# Editing an antibody against a Sphingomonas STAS/SEC14 protein

The target is a STAS/SEC14 domain-containing protein from Sphingomonas.

Target sequence: MYDVSFDHDAQLLAIRWHRIFTPDEVVAYTRDVMRQFLAAHFRPGYRLMIDMSACGPQAQETLAALAQHMGPFPKASRIAIVAISAVLRGQVRRVMTQSYMRLFDDAAAARGWVVE

Starting Fv and first template, with heavy (HC) and light (LC) chains each numbered sequentially: VH: QVQLQESGPGLVKPSETLSLTCTVSGGSIRGQLWSWIRQPPGKGLEWIGYILASGYTGYNPSLKSRVTISVDTAKNQFSLNLNSVTAADTAVYYCARGLYESRRGNTLTKVEDVWGQGTPVTVSS VL: DIVMTQSPLSLPVTPGEPASMSCRSSQSLDYPYGKSVLDWYLQKPGQSPQLLIYLASDRASGVSDRFSGSGSGTNFTLKISRVEAEDVGVYYCMQRSTDPYTFGPGTKVDIK

Predicted complex (target, then binder):
Amino acid sequence: MYDVSFDHDAQLLAIRWHRIFTPDEVVAYTRDVMRQFLAAHFRPGYRLMIDMSACGPQAQETLAALAQHMGPFPKASRIAIVAISAVLRGQVRRVMTQSYMRLFDDAAAARGWVVE
Amino acid sequence: QVQLQESGPGLVKPSETLSLTCTVSGGSIRGQLWSWIRQPPGKGLEWIGYILASGYTGYNPSLKSRVTISVDTAKNQFSLNLNSVTAADTAVYYCARGLYESRRGNTLTKVEDVWGQGTPVTVSS
Amino acid sequence: DIVMTQSPLSLPVTPGEPASMSCRSSQSLDYPYGKSVLDWYLQKPGQSPQLLIYLASDRASGVSDRFSGSGSGTNFTLKISRVEAEDVGVYYCMQRSTDPYTFGPGTKVDIK
């Protein structure tokens, strides 16, 4: 499961992942997040935080699929990802290709940076 | 329940500034997107613009040179100024909270919009 | 600006019968993953507009399941399965895919 929240004043989309996704769940996840984004009147240039601190290592194919499915998503101006496991942090880094993306091991630090 | 009420003069002279205020009650102005929409007599709806409590705005490009939307979070109000009005600006003016999804956790509990009752404004020489 | 058109502009209806109306946009309103940013509003006589349908097909709270929305791309339909007297008013479609938000001219629904 995951939790989604929108902070219109900070223009922040915050998502917390509670566990690993299956391939079918990746598709359902991206559809649901897109629907909520559009209903919330969010626009390109928003801030994105993904908190994976409750997650263990993922299959690399699953992370690549998630990154690919998020590719058509409206573009964020900053992306913060929270990951604790050293293996997971390595996996996430392989899909982080842009200078507006940043990896953290602390959720408060991530939120502080992403809403700057 | 959130309620919106427009206030301001109903008659404005050509070339002057139309000023309206929307008072928000039953909820905070923070964390929401607030809009102005107008409807000329017997015609359809035209979106004017929006404001966030942070002060960020988006305006209809056809009106952008003449329009300012502002927010006063202490009074729980947002306002519309439209400069240099003509007879073409005669309309009923609405304030609105755009579509909003209420959730408990990730569970959708309510989806609604909220509009004021509308205030008629006539531009007359 | 995205131009919105609606058909018919006037729709006389008989209570108890179905009704249908169309909305077209000058550009696609589709977003990835099968959603279109097209909302429907009803303005009853003497009232402010109220949301009926958002994202082409999702009903707002308190809206009767007699109302359904469908469509994608540039073509959208609103249906009323069984018209009731309180359904009288002007139905507007609106896109909020691109600024400025733009409304259609409305379909006026009246009892015959």

All structures here are computed, so every effect on binding is a prediction rather than a measurement.

## 1. LC Tyr33 and LC Arg96

What happens with alanine in place of LC Tyr33 and proline in place of LC Arg96? The tyrosine lies against target Thr30, Arg31 and Met34 and hydrogen-bonds to the His69 backbone. The arginine touches target His41 and hydrogen-bonds to the Leu38 backbone.

Prediction: The pair is expected to hurt badly, and no reliable binding arrangement emerges. Neither replacement can supply those side-chain hydrogen bonds, which may be why.

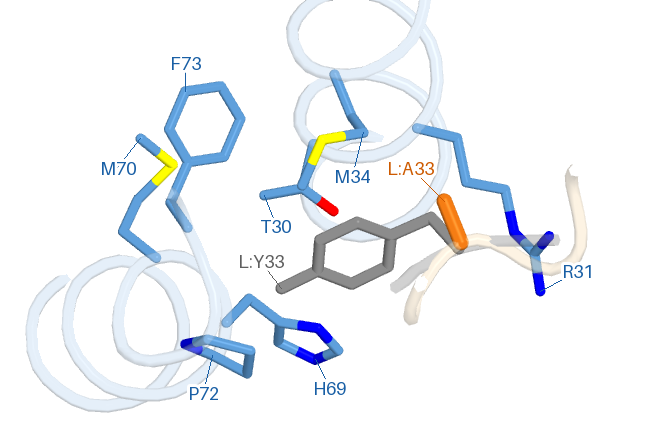
LC Tyr33 to alanine, overlaid on the template's pose near target Arg31, Met34 and His69, with the old side chain gray, the new orange and the target blue. Here and below, any dashes link polar atoms that lie close in one sampled model; the text goes by what most predictions agree on, which may be fewer bonds.

## 2. LC Pro32 and LC Leu55

LC Pro32 touches target Met34 and Pro72, while LC Leu55 meets target Leu38. What follows from threonine in place of Pro32 and glutamine in place of Leu55?

Prediction: The modelled interface deteriorates sharply, leaving the antibody's placement uncertain. Polar groups probably suit these hydrophobic partners poorly.

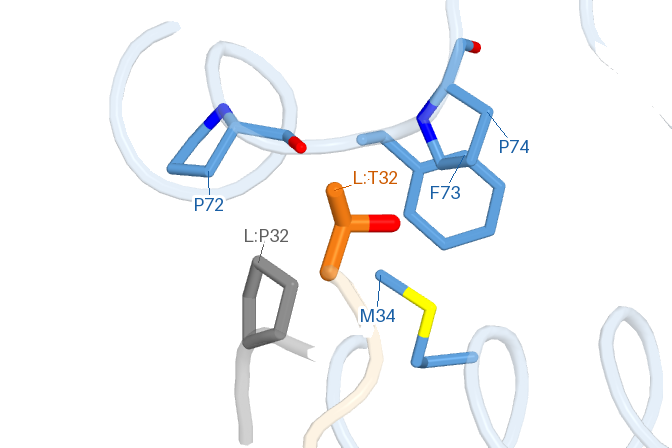
LC Pro32 to threonine, overlaid on the template's pose near target Met34 and Pro72.

## 3. HC Gly58 and LC Lys35

HC Gly58 has no lasting target contact, and LC Lys35 rests against target Arg35. How does a variant fare with tyrosine in place of Gly58 and isoleucine in place of Lys35?

Prediction: The modelled interface improves, and this becomes the template. LC Ile35 nestles among target Arg31, Met34, Arg35 and Leu38, while HC Tyr58 finds no consistent partner. Trading a positive charge for a hydrocarbon plausibly suits this arginine-bearing helix, though neither edit is tested alone.

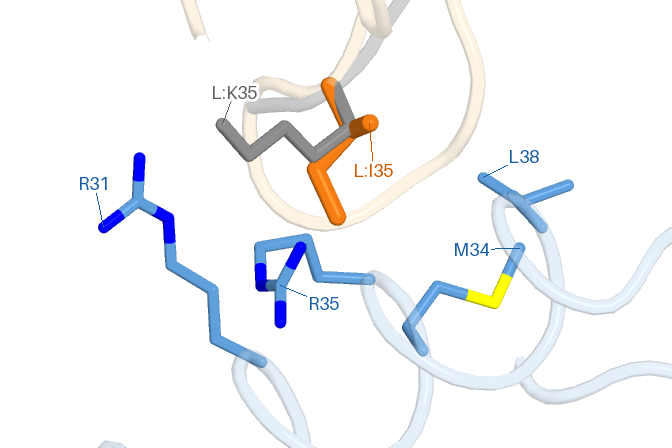
LC Lys35 to isoleucine, with target Arg31, Met34, Arg35 and Leu38.

## 4. HC Glu101 and LC Arg96

What about glutamine in place of HC Glu101 and serine in place of LC Arg96? The glutamate forms a salt bridge with target Arg35 and touches Ala39. The arginine still engages the target's Leu38 backbone and His41.

Prediction: These edits are expected to hurt. HC Gln101 hydrogen-bonds to the target's Gln36 backbone, and LC Ser96 to His41. Those bonds apparently cannot repay the lost salt bridge, the Leu38 bond and the heavy chain's contacts with His41.

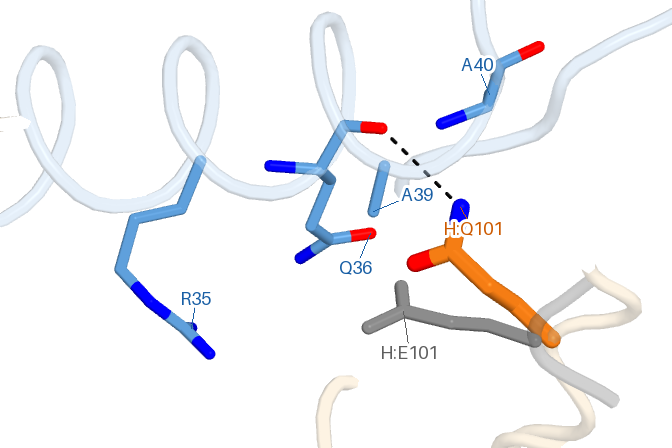
HC Glu101 to glutamine, with target Arg35, Gln36 and Ala39.

## 5. LC Pro32

In this template, LC Pro32 leans on target Pro72. What does isoleucine in place of Pro32 do?

Prediction: The modelled interface deteriorates. Isoleucine reaches both target Met34 and Pro72, but LC Tyr33 loses Pro72. Since the threonine variant also suffers, proline's constraint on the loop may matter more than hydrophobicity.

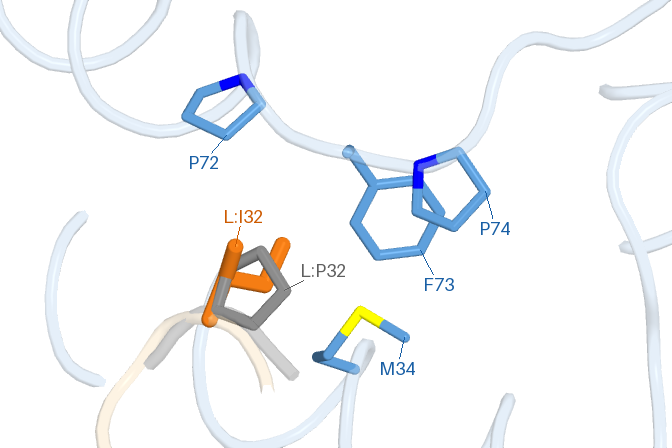
LC Pro32 to isoleucine, with target Met34 and Pro72.

## 6. LC Tyr31 and LC Tyr33

LC Tyr31 covers target Met34 and Leu38. LC Tyr33 spans target Thr30, Arg31, Met34, His69 and Pro72. What comes of methionine in place of Tyr31 and tryptophan in place of Tyr33?

Prediction: The combination is expected to hurt severely. Both keep their neighbours, and tryptophan adds target Phe73 but loses the hydrogen bond to the His69 backbone. The contacts hardly explain so large a decline.

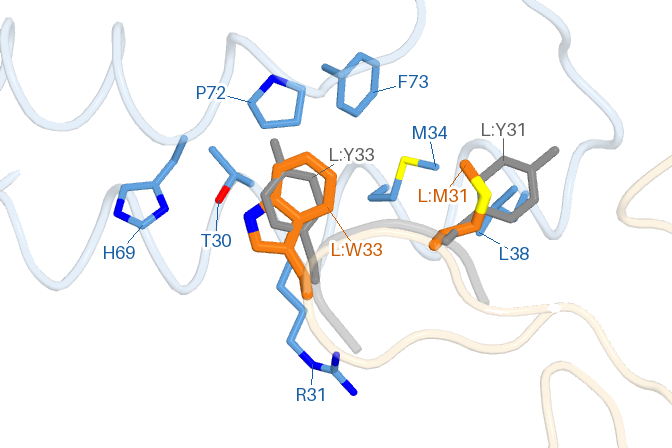
LC Tyr31 to methionine and LC Tyr33 to tryptophan, with target Met34, Leu38, His69 and Phe73.

## 7. HC Glu101 and LC Tyr33

What is the effect of methionine in place of HC Glu101, the partner of target Arg35, and alanine in place of LC Tyr33, which stretches from target Thr30 to Pro72?

Prediction: The modelled interface deteriorates. Methionine settles against target Phe6, Gln36, Ala39 and Ala40, while alanine retains only Arg31. The new packing probably fails to offset losing both the salt bridge and the ring.

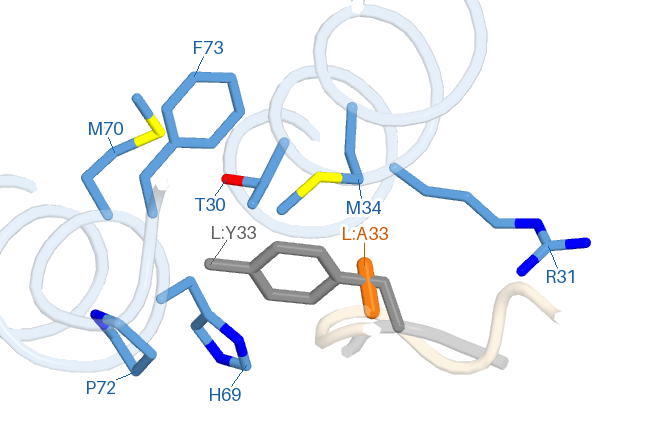
LC Tyr33 to alanine, with target Arg31, Met34, His69 and Pro72.

## 8. HC Arg103 and HC Asn106

HC Arg103 hydrogen-bonds to target Gln36 and sits near the like charge of Arg35. HC Asn106 hydrogen-bonds to the target's Tyr2 backbone. What changes with glutamine in place of Arg103 and tyrosine in place of Asn106?

Prediction: This variant is expected to hurt binding. Glutamine touches target Val4, and tyrosine only grazes Met1, Tyr2 and Asp3. Both hydrogen bonds vanish, along with the HC Glu101 salt bridge, likely outweighing any relief from repulsion.

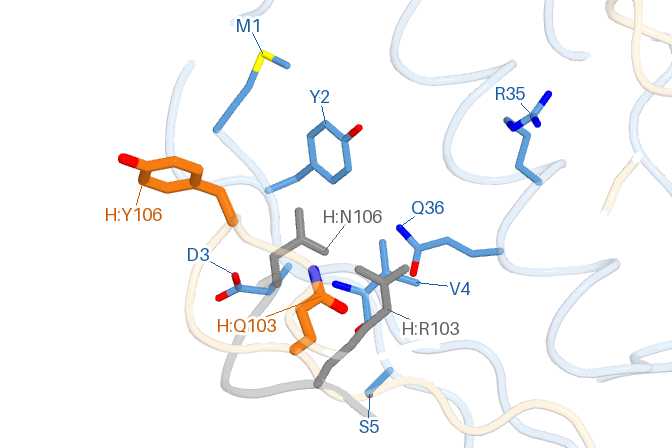
HC Arg103 to glutamine and HC Asn106 to tyrosine, with target Tyr2, Val4, Arg35 and Gln36.

## 9. LC Tyr54

LC Tyr54, a framework residue, just brushes target Arg35. How does arginine in place of Tyr54 fare?

Prediction: The modelled interface deteriorates greatly. The new arginine touches target Ala39, and CDR-H3 gains backbone bonds to Asp3 and Val4 but loses its His41 bond and Arg35 salt bridge. A positive charge near target Arg35 may disturb that pairing.

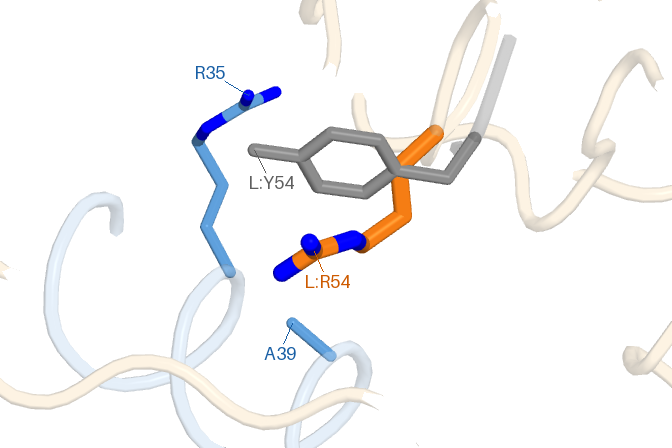
LC Tyr54 to arginine, with target Arg35 and Ala39.

## 10. LC Tyr33

What does isoleucine in place of LC Tyr33 do alone? The tyrosine links the target helix around Arg31 with His69 and Pro72.

Prediction: The edit is expected to hurt. Isoleucine keeps target Thr30, Arg31 and Met34 but loses His69 and Pro72, suggesting that tyrosine's reach and hydroxyl are useful in this template.

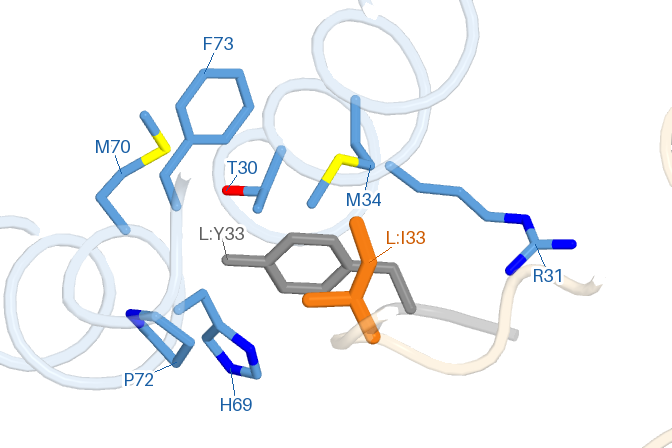
LC Tyr33 to isoleucine, with target Arg31, Met34, His69 and Pro72.

## 11. HC Gly98

HC Gly98, in CDR-H3, makes only glancing contact with target His41. What results from proline in place of Gly98?

Prediction: The edit is expected to help and joins the template. Proline sits against target His41, while HC Tyr50 gains Arg43 and LC Leu55 gains Ala39. The ring probably supplies surface that glycine lacks and may also stiffen the loop.

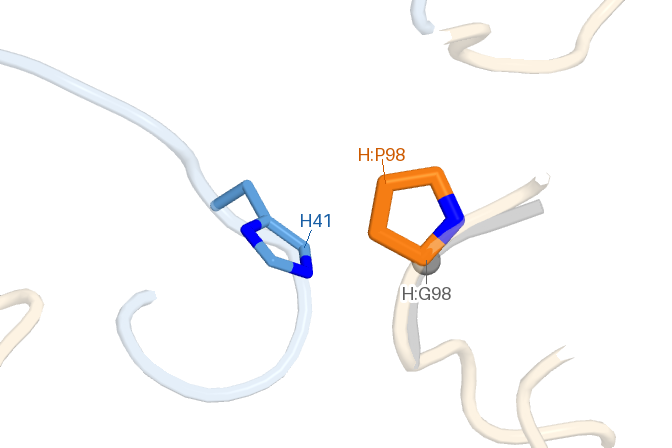
HC Gly98 to proline, with target His41.

## 12. LC Tyr33 and LC Asp99

LC Tyr33 still meets target Thr30, Arg31, Met34 and the His69 backbone, and LC Asp99 forms a salt bridge with target Arg43. What happens with asparagine in place of Tyr33 and serine in place of Asp99?

Prediction: The modelled interface deteriorates. Asparagine only skims the helix, and serine has no regular partner. HC Tyr58 replaces HC Tyr50 in hydrogen-bonding to target Arg43, but the missing charge pair is a plausible cost.

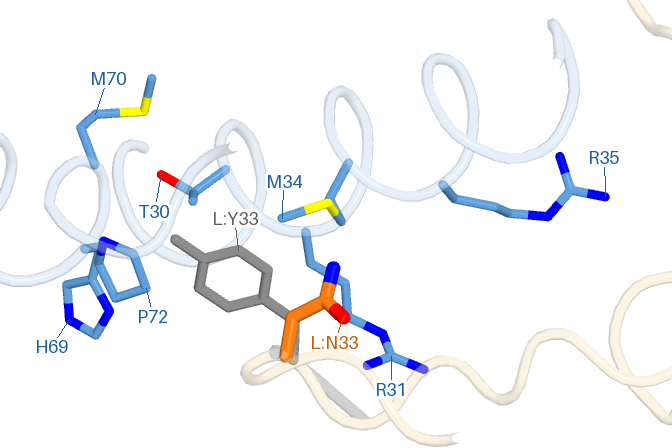
LC Tyr33 to asparagine, with target Thr30, Arg31, Met34 and His69.

## 13. HC Leu52 and LC Tyr33

HC Leu52 touches target His8 and Gln11, and LC Tyr33 retains its helix and His69 contacts. What about threonine in place of Leu52, together with asparagine in place of Tyr33?

Prediction: The modelled interface improves, and both edits enter the template. Threonine keeps target His8, while asparagine merely grazes Met34. HC Gly31 and HC Ser54 gain backbone hydrogen bonds to target His8 and Asp9, respectively. The smaller threonine may let that loop settle closer, though its effect is not isolated. Tyr33 is evidently dispensable in this combination.

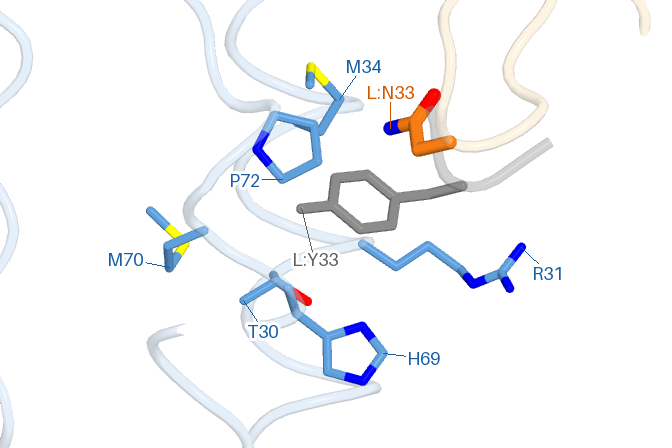
LC Tyr33 to asparagine, with target Arg31, Met34 and His69.

## 14. LC Tyr54

LC Tyr54 now rests on target Ala39. What does histidine in place of Tyr54 bring?

Prediction: Histidine is expected to hurt. It makes only faint contact with target Arg35 and Ala39, and HC Tyr100 loses His8 and Ala40. Taken with the arginine variant, this suggests that tyrosine's larger neutral ring helps position CDR-H3.

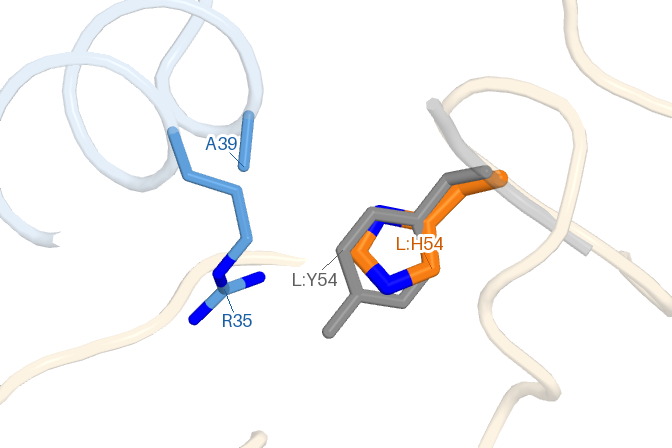
LC Tyr54 to histidine, with target Arg35 and Ala39.

## 15. HC Tyr56 and LC Tyr31

HC Tyr56 touches target Gln11, and LC Tyr31 touches target Leu38. How does a variant fare with phenylalanine in place of Tyr56 and valine in place of Tyr31?

Prediction: The modelled interface is essentially unchanged, and the template stays. Phenylalanine preserves the Gln11 contact, while valine scarcely reaches Leu38. Neither hydroxyl seems essential here.

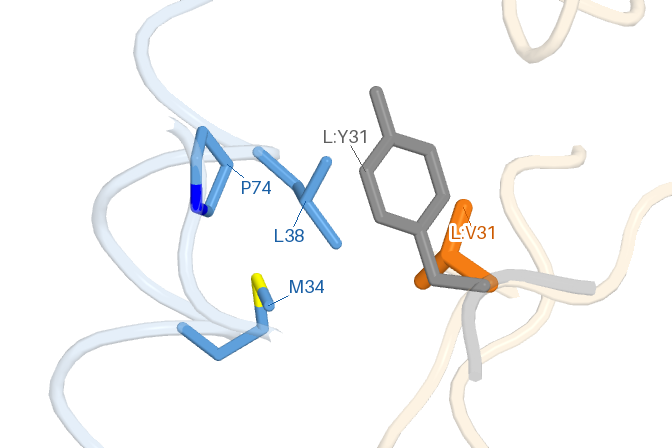
LC Tyr31 to valine, with target Met34 and Leu38.

## 16. HC Leu99

HC Leu99 now only brushes target Ala39 and His41. What follows from glycine in place of Leu99?

Prediction: The edit is expected to make little difference and is not kept. Glycine grazes target Ala39. The HC Glu101 salt bridge disappears, but HC Tyr100 gains target Phe6 and HC Arg103 gains Asp32 and Gln36, perhaps balancing the loss.

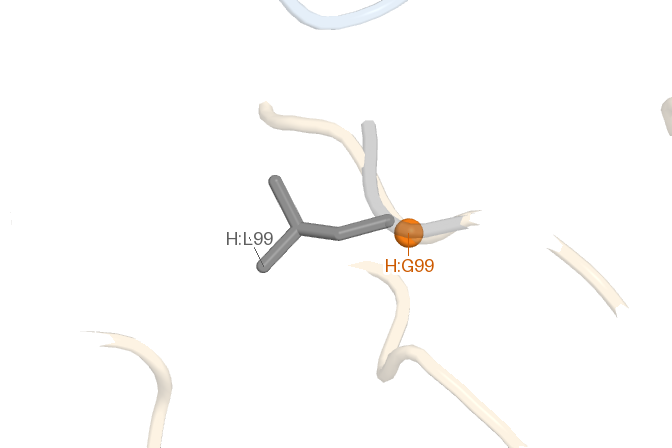
HC Leu99 to glycine, with no target residue close enough to draw.

## What the target wants from a binder

The best design is variant 13, predicted to bind far better than the start. It carries HC Thr52, Tyr58 and Pro98, with LC Asn33 and Ile35.

Final sequence: VH: QVQLQESGPGLVKPSETLSLTCTVSGGSIRGQLWSWIRQPPGKGLEWIGYITASGYTYYNPSLKSRVTISVDTAKNQFSLNLNSVTAADTAVYYCARPLYESRRGNTLTKVEDVWGQGTPVTVSS VL: DIVMTQSPLSLPVTPGEPASMSCRSSQSLDYPNGISVLDWYLQKPGQSPQLLIYLASDRASGVSDRFSGSGSGTNFTLKISRVEAEDVGVYYCMQRSTDPYTFGPGTKVDIK

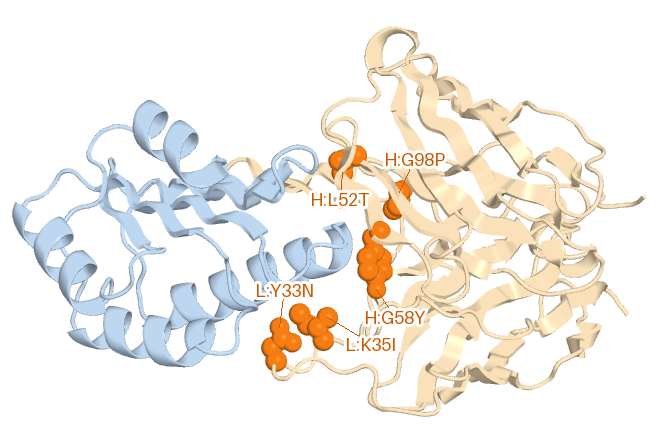
The final complex, target pale blue and binder pale orange, with side chains that differ from the start as orange spheres.

The predictions favor hydrophobic side chains, LC Ile35 and Leu55, along the target helix from Met34 to Ala39, with tyrosine at LC 54. They favor proline at HC 98 against target His41 and at LC 32 against target Pro72. LC Arg96 supplies a hydrogen bond to the target's Leu38 backbone, while small HC Thr52 accompanies backbone bonds to target His8 and Asp9.

Charge pairing also appears useful, although most of the evidence comes from paired edits. HC Glu101 and LC Asp58 face target Arg35, LC Asp99 faces target Arg43, and HC Arg103 faces target Asp32.

The models argue against adding positive charge near target Arg35, replacing LC Pro32 or Tyr54, or giving up HC Glu101 and LC Asp99. HC 56, HC 99 and LC 31 look more tolerant, and what suits LC 33 depends on the accompanying edits.